# Mutating a minibinder against a VapC9 PIN-like protein

The target is the VapC9 PIN-like domain-containing protein from Candidatus Woesearchaeota.

Target sequence: MAKVLLDTNFLMIPGQFKVDIFSELSRIFVNPELFTLDLNIREIEEILKQGSSREKKAAKIALALVKRKSVSIIKTKSFLNRIENPRDTDSFIVECSKDGYAVATQDQELKRRLASSVPRIVLRKKKFLALIG

Starting binder: NEESEEEKLKKMIEFFELMFELVMDLIDDDPDMDEEELEEFMDMLVFNFGEDVEDEDIEEFVKLLKSIYKAKKSQ

Structure prediction before any mutation:
Amino acid sequence: MAKVLLDTNFLMIPGQFKVDIFSELSRIFVNPELFTLDLNIREIEEILKQGSSREKKAAKIALALVKRKSVSIIKTKSFLNRIENPRDTDSFIVECSKDGYAVATQDQELKRRLASSVPRIVLRKKKFLALIG
Amino acid sequence: NEESEEEKLKKMIEFFELMFELVMDLIDDDPDMDEEELEEFMDMLVFNFGEDVEDEDIEEFVKLLKSIYKAKKSQ
């Protein structure tokens, strides 16, 4: 049973590009379990406060989808003893990926930090998801 | 495998409650938003949340939300 960790930008995709990422994930994986970090939720909430009009609309949709699609929220406090000096949200994503998660992200820097064994899910052509690695 | 009338009504109400909440929140947050932007947002809500609701019911609710928007815009 696949576990998929969704970063902030991935949760924003349905409201930005009109792509049903949840249907796409079910096409790629049998019964995927979906997760995001509490820090990713916090980032979306900041976009609601300070983003552009377009970004705020996508953020409202993203938060509603987290609830509607039963995306589990991982508390990053539980990883503090595993990371000596976390610099950013991506440090927690990298650490979490060691626990058997595929990582859904568009961020090239995050992808480079992930071990080669960690499956990546990306959006292609602003239209569909692809599994890499 | 036909859904009961009660189950269809429940799904419709849940969608309309969510759509109303998000649209009213958007209108309050962005008083300069024009009708085209509202329509685009509602289209995104229908795409992401309206799968189980009949198109005719959605069309009627969209008309209601547009009426509320126009009323708030005029005062």
């Amino acid at each position: 049973m696949a576990k998929v960790l969704l970063d902030t930008n991935f949760l924003m995709i349905p409201g930005q590009f009109k792509v049903d990422i949840f249907s796409e994930l079910s096409r790629i994986f049998v019964n995927p379990e979906l997760f995001t970090l509490d820090l990713n939720i916090r980032e979306i909430e900041e976009i609601l406060k300070q983003g552009s009009s377009r970004e705020k609309k996508a953020a409202k949709i993203a938060l509603a989808l987290v609830k509607r699609k039963s995306v589990s929220i991982i508390k990053t406090k539980s990883f503090l003893n595993r990371i000596e000096n976390p610099r950013d949200t991506d440090s927690f994503i990298v650490e979490c990926s060691k626990d058997g998660y595929a990582v859904a992200t568009q961020d090239q820097e995050l992808k480079r930090r992930l071990a080669s064994s960690v499956p990546r899910i990306v959006l292609r052509k602003k239209k569909f998801l692809a599994l890499i690695g | 495998n036909e859904e009961s009338e009660e189950e269809k009504l429940k799904k419709m109400i849940e969608f309309f409650e969510l759509m109303f909440e998000l649209v009213m929140d958007l209108i309050d947050d962005d008083p300069d938003m024009d009708e085209e932007e509202l329509e685009e947002f509602m289209d995104m809500l229908v795409f992401n949340f309206g799968e189980d609701v009949e198109d005719e019911d959605i069309e009627e609710f969209v008309k209601l939300l547009k009426s509320i928007y126009k009323a708030k815009k005029s005062q």

All structures and binding effects described here are computed; none are measured.

## D30T+E37W+N48Q

Would swapping the starting design for D30T+E37W+N48Q improve binding?

No, a large setback is predicted. T30 gives up a hydrogen bond to target S53, and bulky W37 settles against target S53 and K57. Binder D29 loses its salt bridge to target K60. These changes may outweigh the gains, including Q48's new hydrogen bond to the target's V19 backbone. The starting design remains the current lead.

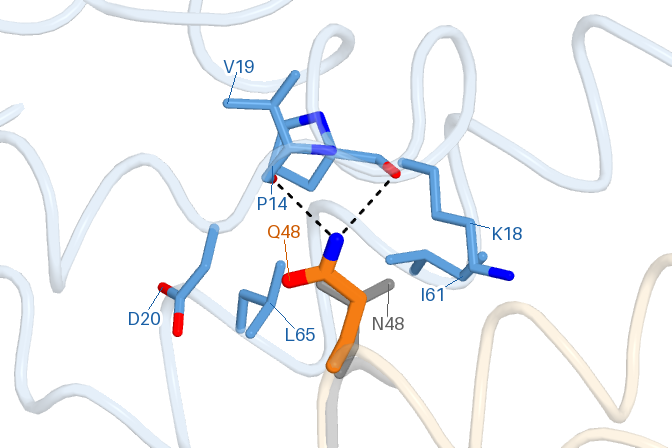
N48Q, with the old side chain gray, the new one orange, and target residues including P14 and V19 blue. The close-ups each come from a single predicted structure, whose polar contacts are dashed; the text counts only contacts that most of the models share.

## E37R+D43H+F49L

Does E37R+D43H+F49L reduce affinity for the target?

Yes, predicted affinity drops sharply. No reliable complex emerges, so the new contacts are unknown. Plausibly, H43 forfeits the salt bridge to target K18, while R37 brings positive charge near target K57.

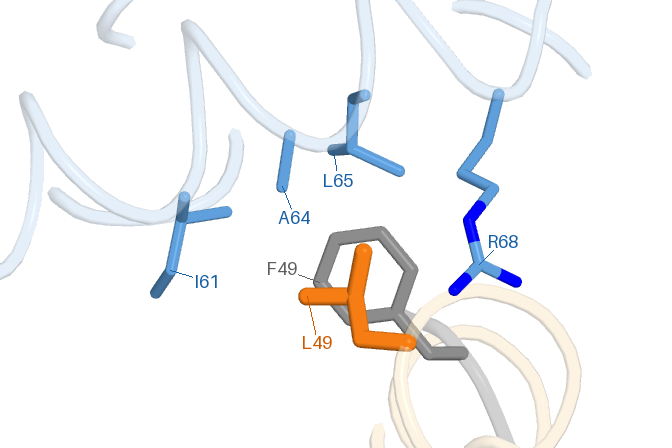
F49L beside target I61, A64, L65 and R68.

## D43F+F47Y+F49M

After D43F+F47Y+F49M, does binding go down?

Yes, modelled binding falls a long way. F43 cannot keep the salt bridge to target K18, Y47 loses target V19, and M49 loses target I61. Binder M44, L45 and N48 also leave I61, suggesting that the binder's second helix sits less snugly.

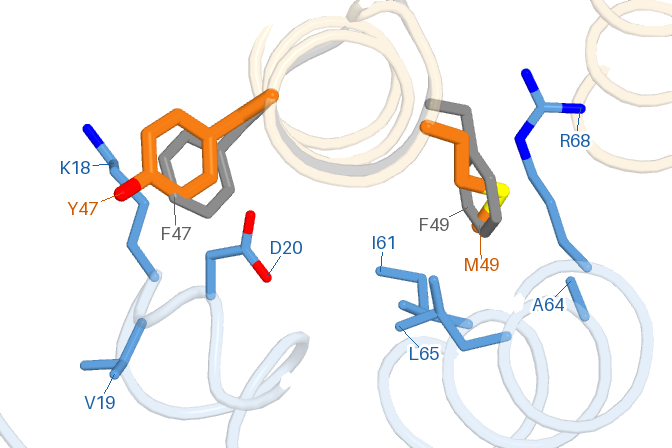
F49M and F47Y with target K18, V19, I61 and R68.

## E3F+L45V+N48Q

What happens to affinity when E3F+L45V+N48Q is introduced?

Predicted affinity rises, and this variant becomes the current lead. In the second helix, N48 hydrogen-bonds to the backbone of target P14; the longer glutamine reaches that of V19 too. The smaller V45 lets go of target I61, while binder L22 gains target K60 and A64. F3 makes no lasting contact. The added hydrogen bond may help, although it does not rescue D30T+E37W+N48Q.

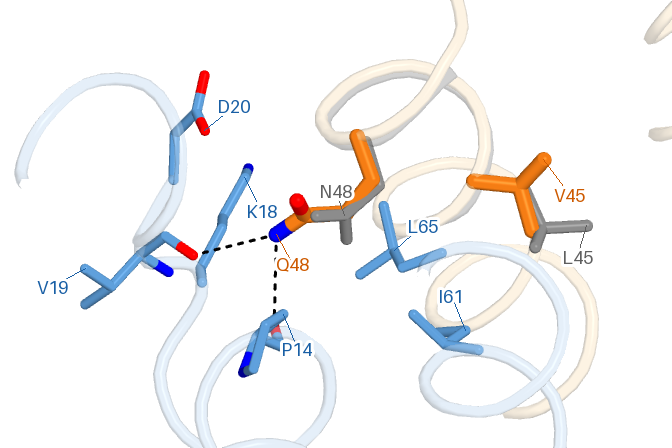
N48Q and L45V near target P14, V19 and I61.

## L18N+D30E+D43E+F47L

Does L18N+D30E+D43E+F47L represent an improvement in binding?

No, a major regression is predicted. The F47 ring spans target loop residues K18, V19 and D20, whereas leucine reaches only K18. Binder Q48 also loses its bond to target P14. A looser hold on this stretch may be responsible, since N18 and E43 keep their partners and E30 adds a salt bridge to target K57.

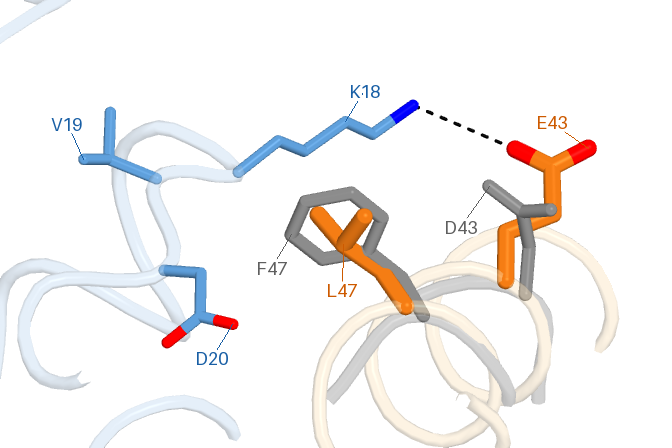
F47L and D43E against target K18, V19 and D20.

## L22A+L26F+F41L

Would L22A+L26F+F41L make a better binder than the current lead?

No, it is a severe computed setback. A22 is apparently too short for target K60 and A64. F26 and L41 still touch target K57 but lose K60 and I61, respectively. Thinner packing along this target helix probably outweighs binder E40's new salt bridge to target R54.

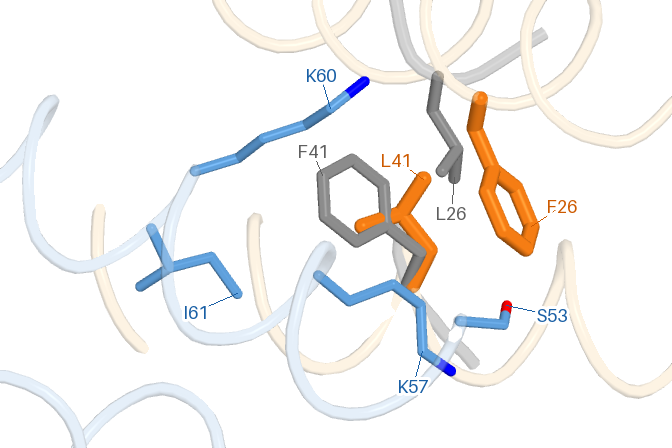
L26F and F41L facing target K57, K60 and I61.

## L22M+D25E+F49L+E51K

Does L22M+D25E+F49L+E51K weaken the binder's affinity?

No, predicted affinity is about the same, and the current lead stays. M22 adds contact with target I61, E25 preserves the salt bridge to target K60, and L49 still covers target A64, L65 and R68. K51 turns a like-charge pairing with target D20 into a salt bridge, yet the combination brings no net gain.

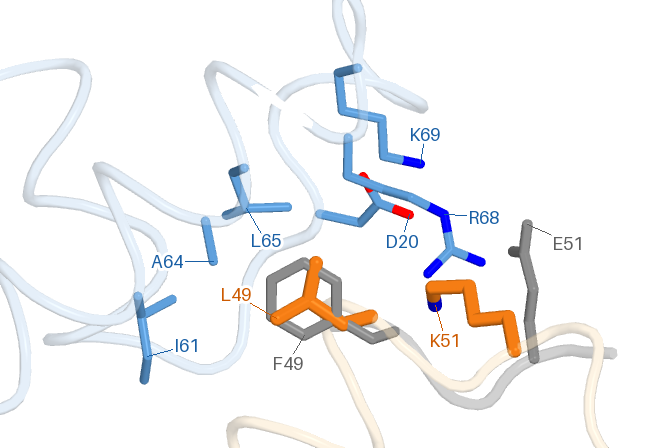
F49L and E51K with target D20, A64, L65 and R68.

## L26W+D29Y+F47L+Q48T

Does binding go down after L26W+D29Y+F47L+Q48T?

Yes, it is predicted to fall steeply. The binder's placement is too uncertain to read contacts. Y29 removes a charge that pairs with target K60, and the short, branched T48 probably cannot reach the target backbone as glutamine does.

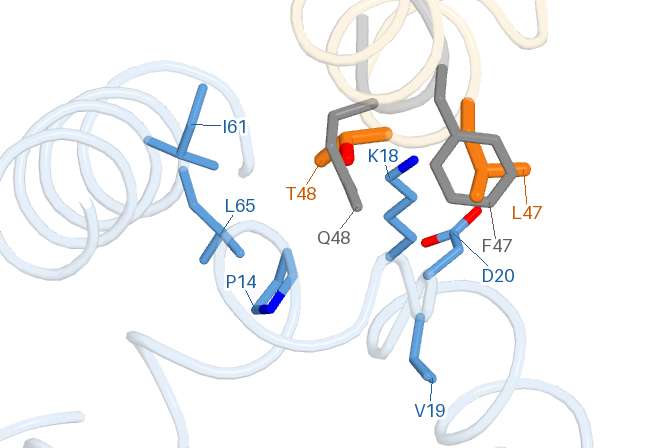
Q48T and F47L near target P14, K18, V19 and D20.

## E14D+D25S+D29E+Q48H

How does affinity respond to E14D+D25S+D29E+Q48H?

Computed affinity holds steady, so the current lead is kept. S25 trades a salt bridge for a hydrogen bond to target K60, while E29 keeps its charge pairing there. H48 retains the bond to target P14 and loses that to V19, perhaps compensating by resting on target I61.

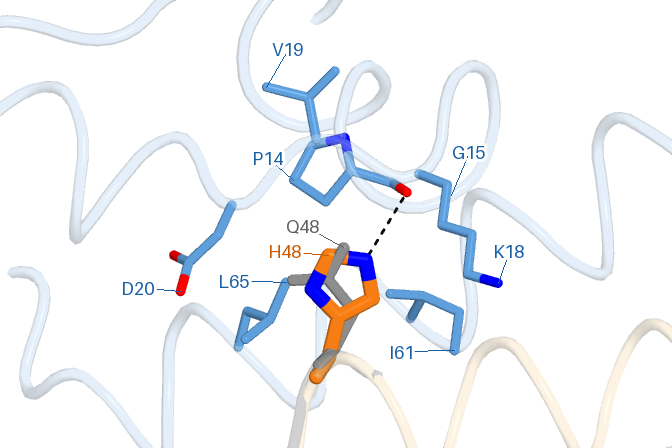
Q48H among target P14, V19, I61 and L65.

## D30N+M33E+M44Y+F47L

Is D30N+M33E+M44Y+F47L an improvement in binding?

No, it is a large predicted regression, with no trustworthy bound structure. Flexible M44 fits among target G15, K18 and I61, where a rigid tyrosine may be too big. F47L also removes the ring lying along the target loop.

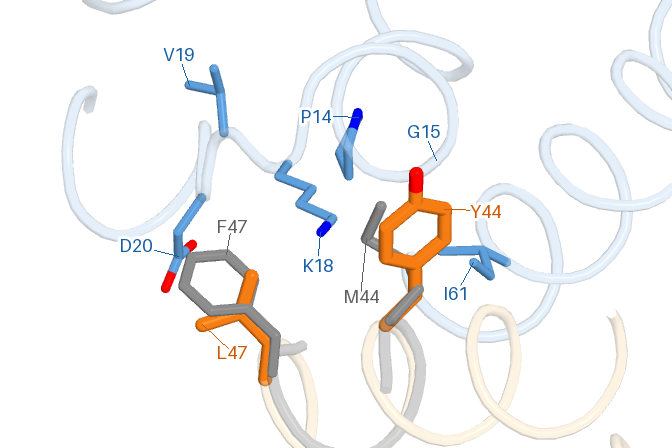
M44Y and F47L beside target G15, K18, V19 and I61.

## E14S+L22V+M44L

Would trading the current lead for E14S+L22V+M44L help?

No, a setback is predicted. The shorter V22 only grazes target K60 and A64, which leucine sits firmly against, and this may explain the decline. L44 keeps methionine's partners, though its shape differs, and S14 stays marginal to target R68.

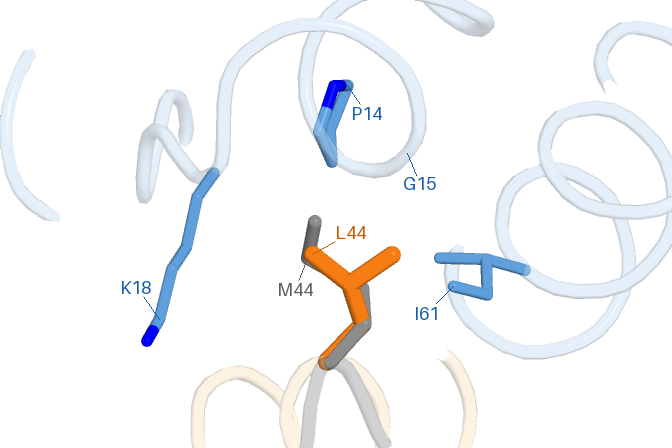
M44L with target G15, K18 and I61.

## I13R+E14D+E36K+Y69F

Does I13R+E14D+E36K+Y69F lower affinity?

No, modelled affinity is essentially unchanged, and the mutations are not kept. Binder positions 13, 36 and 69 have no stable target contact before or after, and position 14 merely brushes target R68.

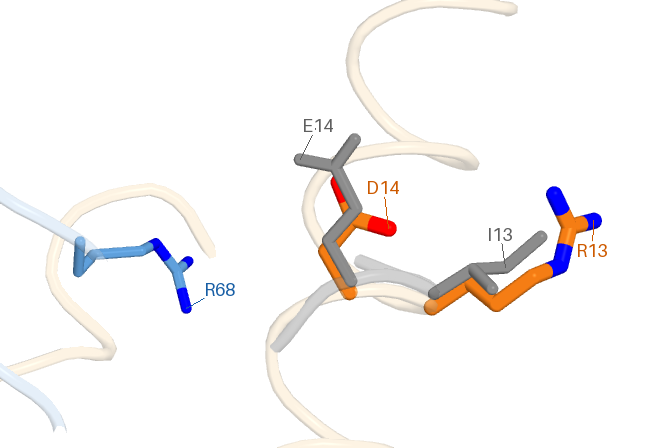
E14D and I13R with target R68.

## E14D+L26T+E51K+K70R

After E14D+L26T+E51K+K70R, does binding decline?

No, predicted binding goes up instead, making this the current lead. In the first helix, the smaller T26 keeps target K57 but releases K60, against which binder D25 now packs. Binder M44 gains target F17, and V45 gains target I61. K51 exchanges a like-charge neighbour, target D20, for another, K69, while D14 and R70 contribute little direct contact. Better seating of the helices is plausible, but no single mutation can be credited.

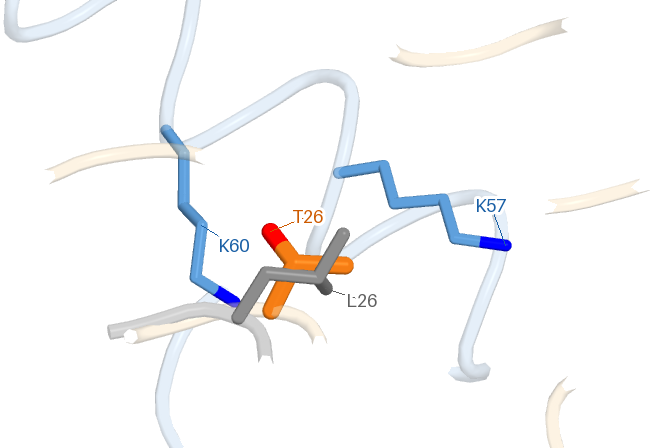
L26T beside target K57 and K60.

## D25N+F47M+F49L

What does D25N+F47M+F49L do to affinity?

Predicted affinity falls. Neutral N25 loses the salt bridge to target K60, M47 no longer reaches target D20, and L49 misses target I61. Binder D43 also loses its pairing with target K18. Reduced charge pairing and aromatic coverage may both matter.

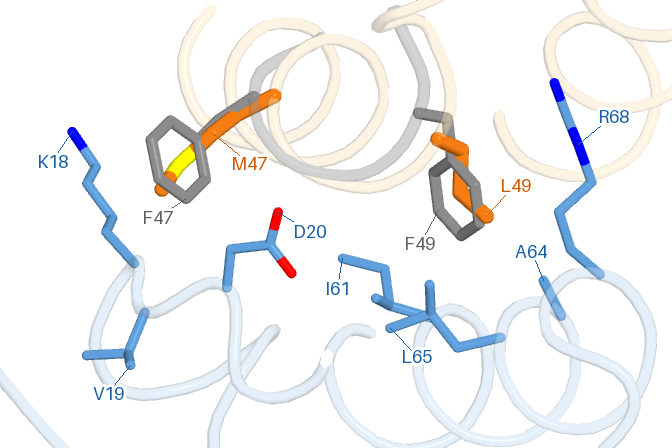
F49L and F47M near target K18, D20, I61 and L65.

## T26D+M33D+F49L

Does T26D+M33D+F49L improve binding?

No, the prediction is a regression. Both new aspartates form salt bridges with target K57, and D26 also pairs with K60. However, L49 loses target I61, binder L18 leaves target R68, and binder D43 parts from target K18. Exposed salt bridges often yield little in water and may not repay those losses.

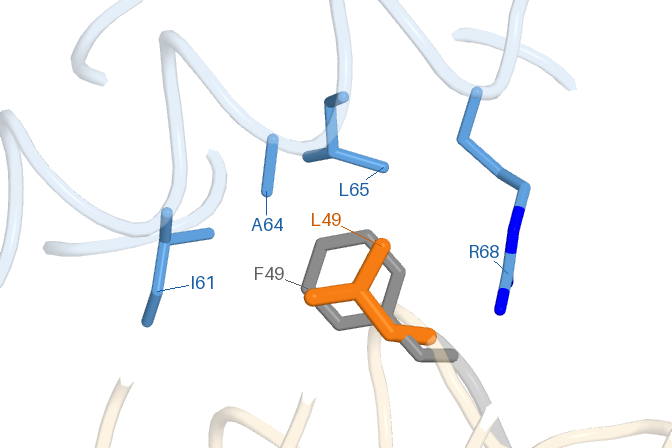
F49L facing target I61, A64, L65 and R68.

## D29Y+D30L+E37Q

Would replacing the current lead with D29Y+D30L+E37Q be a gain?

No, it is a predicted setback. Y29 hydrogen-bonds to the backbone of target L48, and L30 lies against target S53, K56 and K57. The price is D29's salt bridge to target K60 and D30's hydrogen bond to S53, which may suit this lysine-rich patch better. Position 37 still only skims K57.

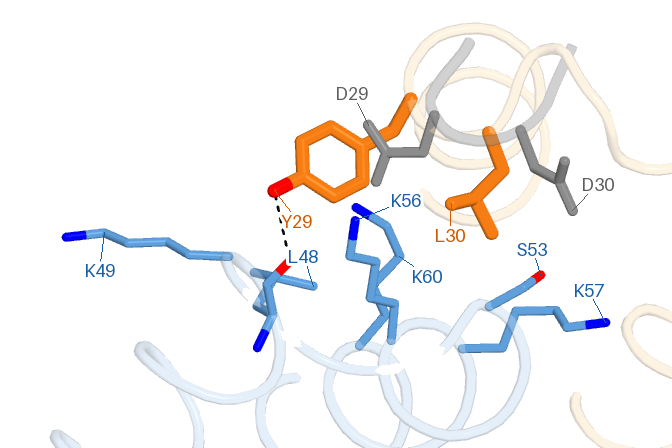
D29Y and D30L with target L48, S53, K56 and K60.

## F41W+F47L+Q48K

Does F41W+F47L+Q48K reduce affinity?

Yes, predicted affinity is far lower, and no dependable complex is found. W41 may crowd target K57 and I61, L47 offers less surface, and K48 puts a charge where an amide bonds to the target backbone.

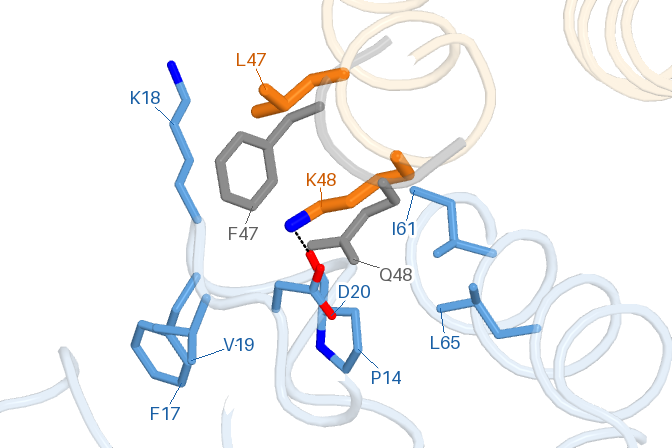
Q48K and F47L near target P14, K18, V19 and D20.

## The resulting design and what the target favors

The best predicted design overall carries E3F+L45V+N48Q and E14D+L26T+E51K+K70R.

Final binder: NEFSEEEKLKKMIDFFELMFELVMDTIDDDPDMDEEELEEFMDMVVFQFGKDVEDEDIEEFVKLLKSIYRAKKSQ

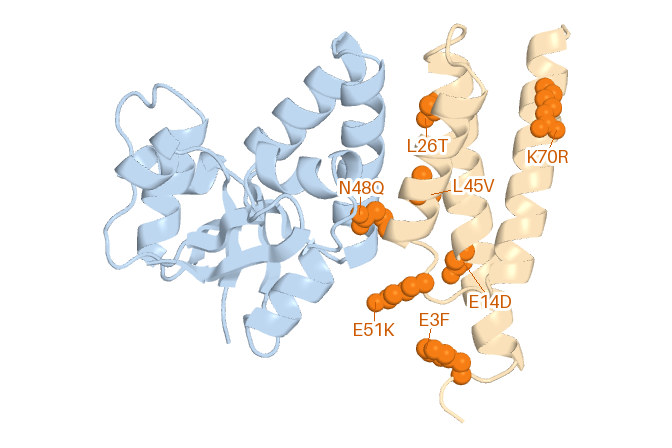
The final complex, target pale blue and binder pale orange, with side chains that differ from the start as orange spheres.

The predictions favor a second helix that lays hydrophobic side chains around target I61: aromatic F41 and F49, flexible M44 and compact V45. Along the neighbouring target loop, they favor phenylalanine at binder position 47, aspartate at 43 for target K18, and a neutral hydrogen-bonding residue at 48, with glutamine reaching the target's P14 and V19 backbone and histidine tolerated.

On the first helix and following loop, they favor leucine or methionine at 22, a modest side chain such as threonine at 26, acidic character at 25 and 29 for target K60, and D30 for target S53.

They argue against shortening binder L22, adding bulky rings at 26 or 44, and trading hydrophobic packing for extra salt bridges. Every variant replacing F47 fares worse, and those with F47L far worse. Because mutations always come in groups, each of these preferences remains an inference.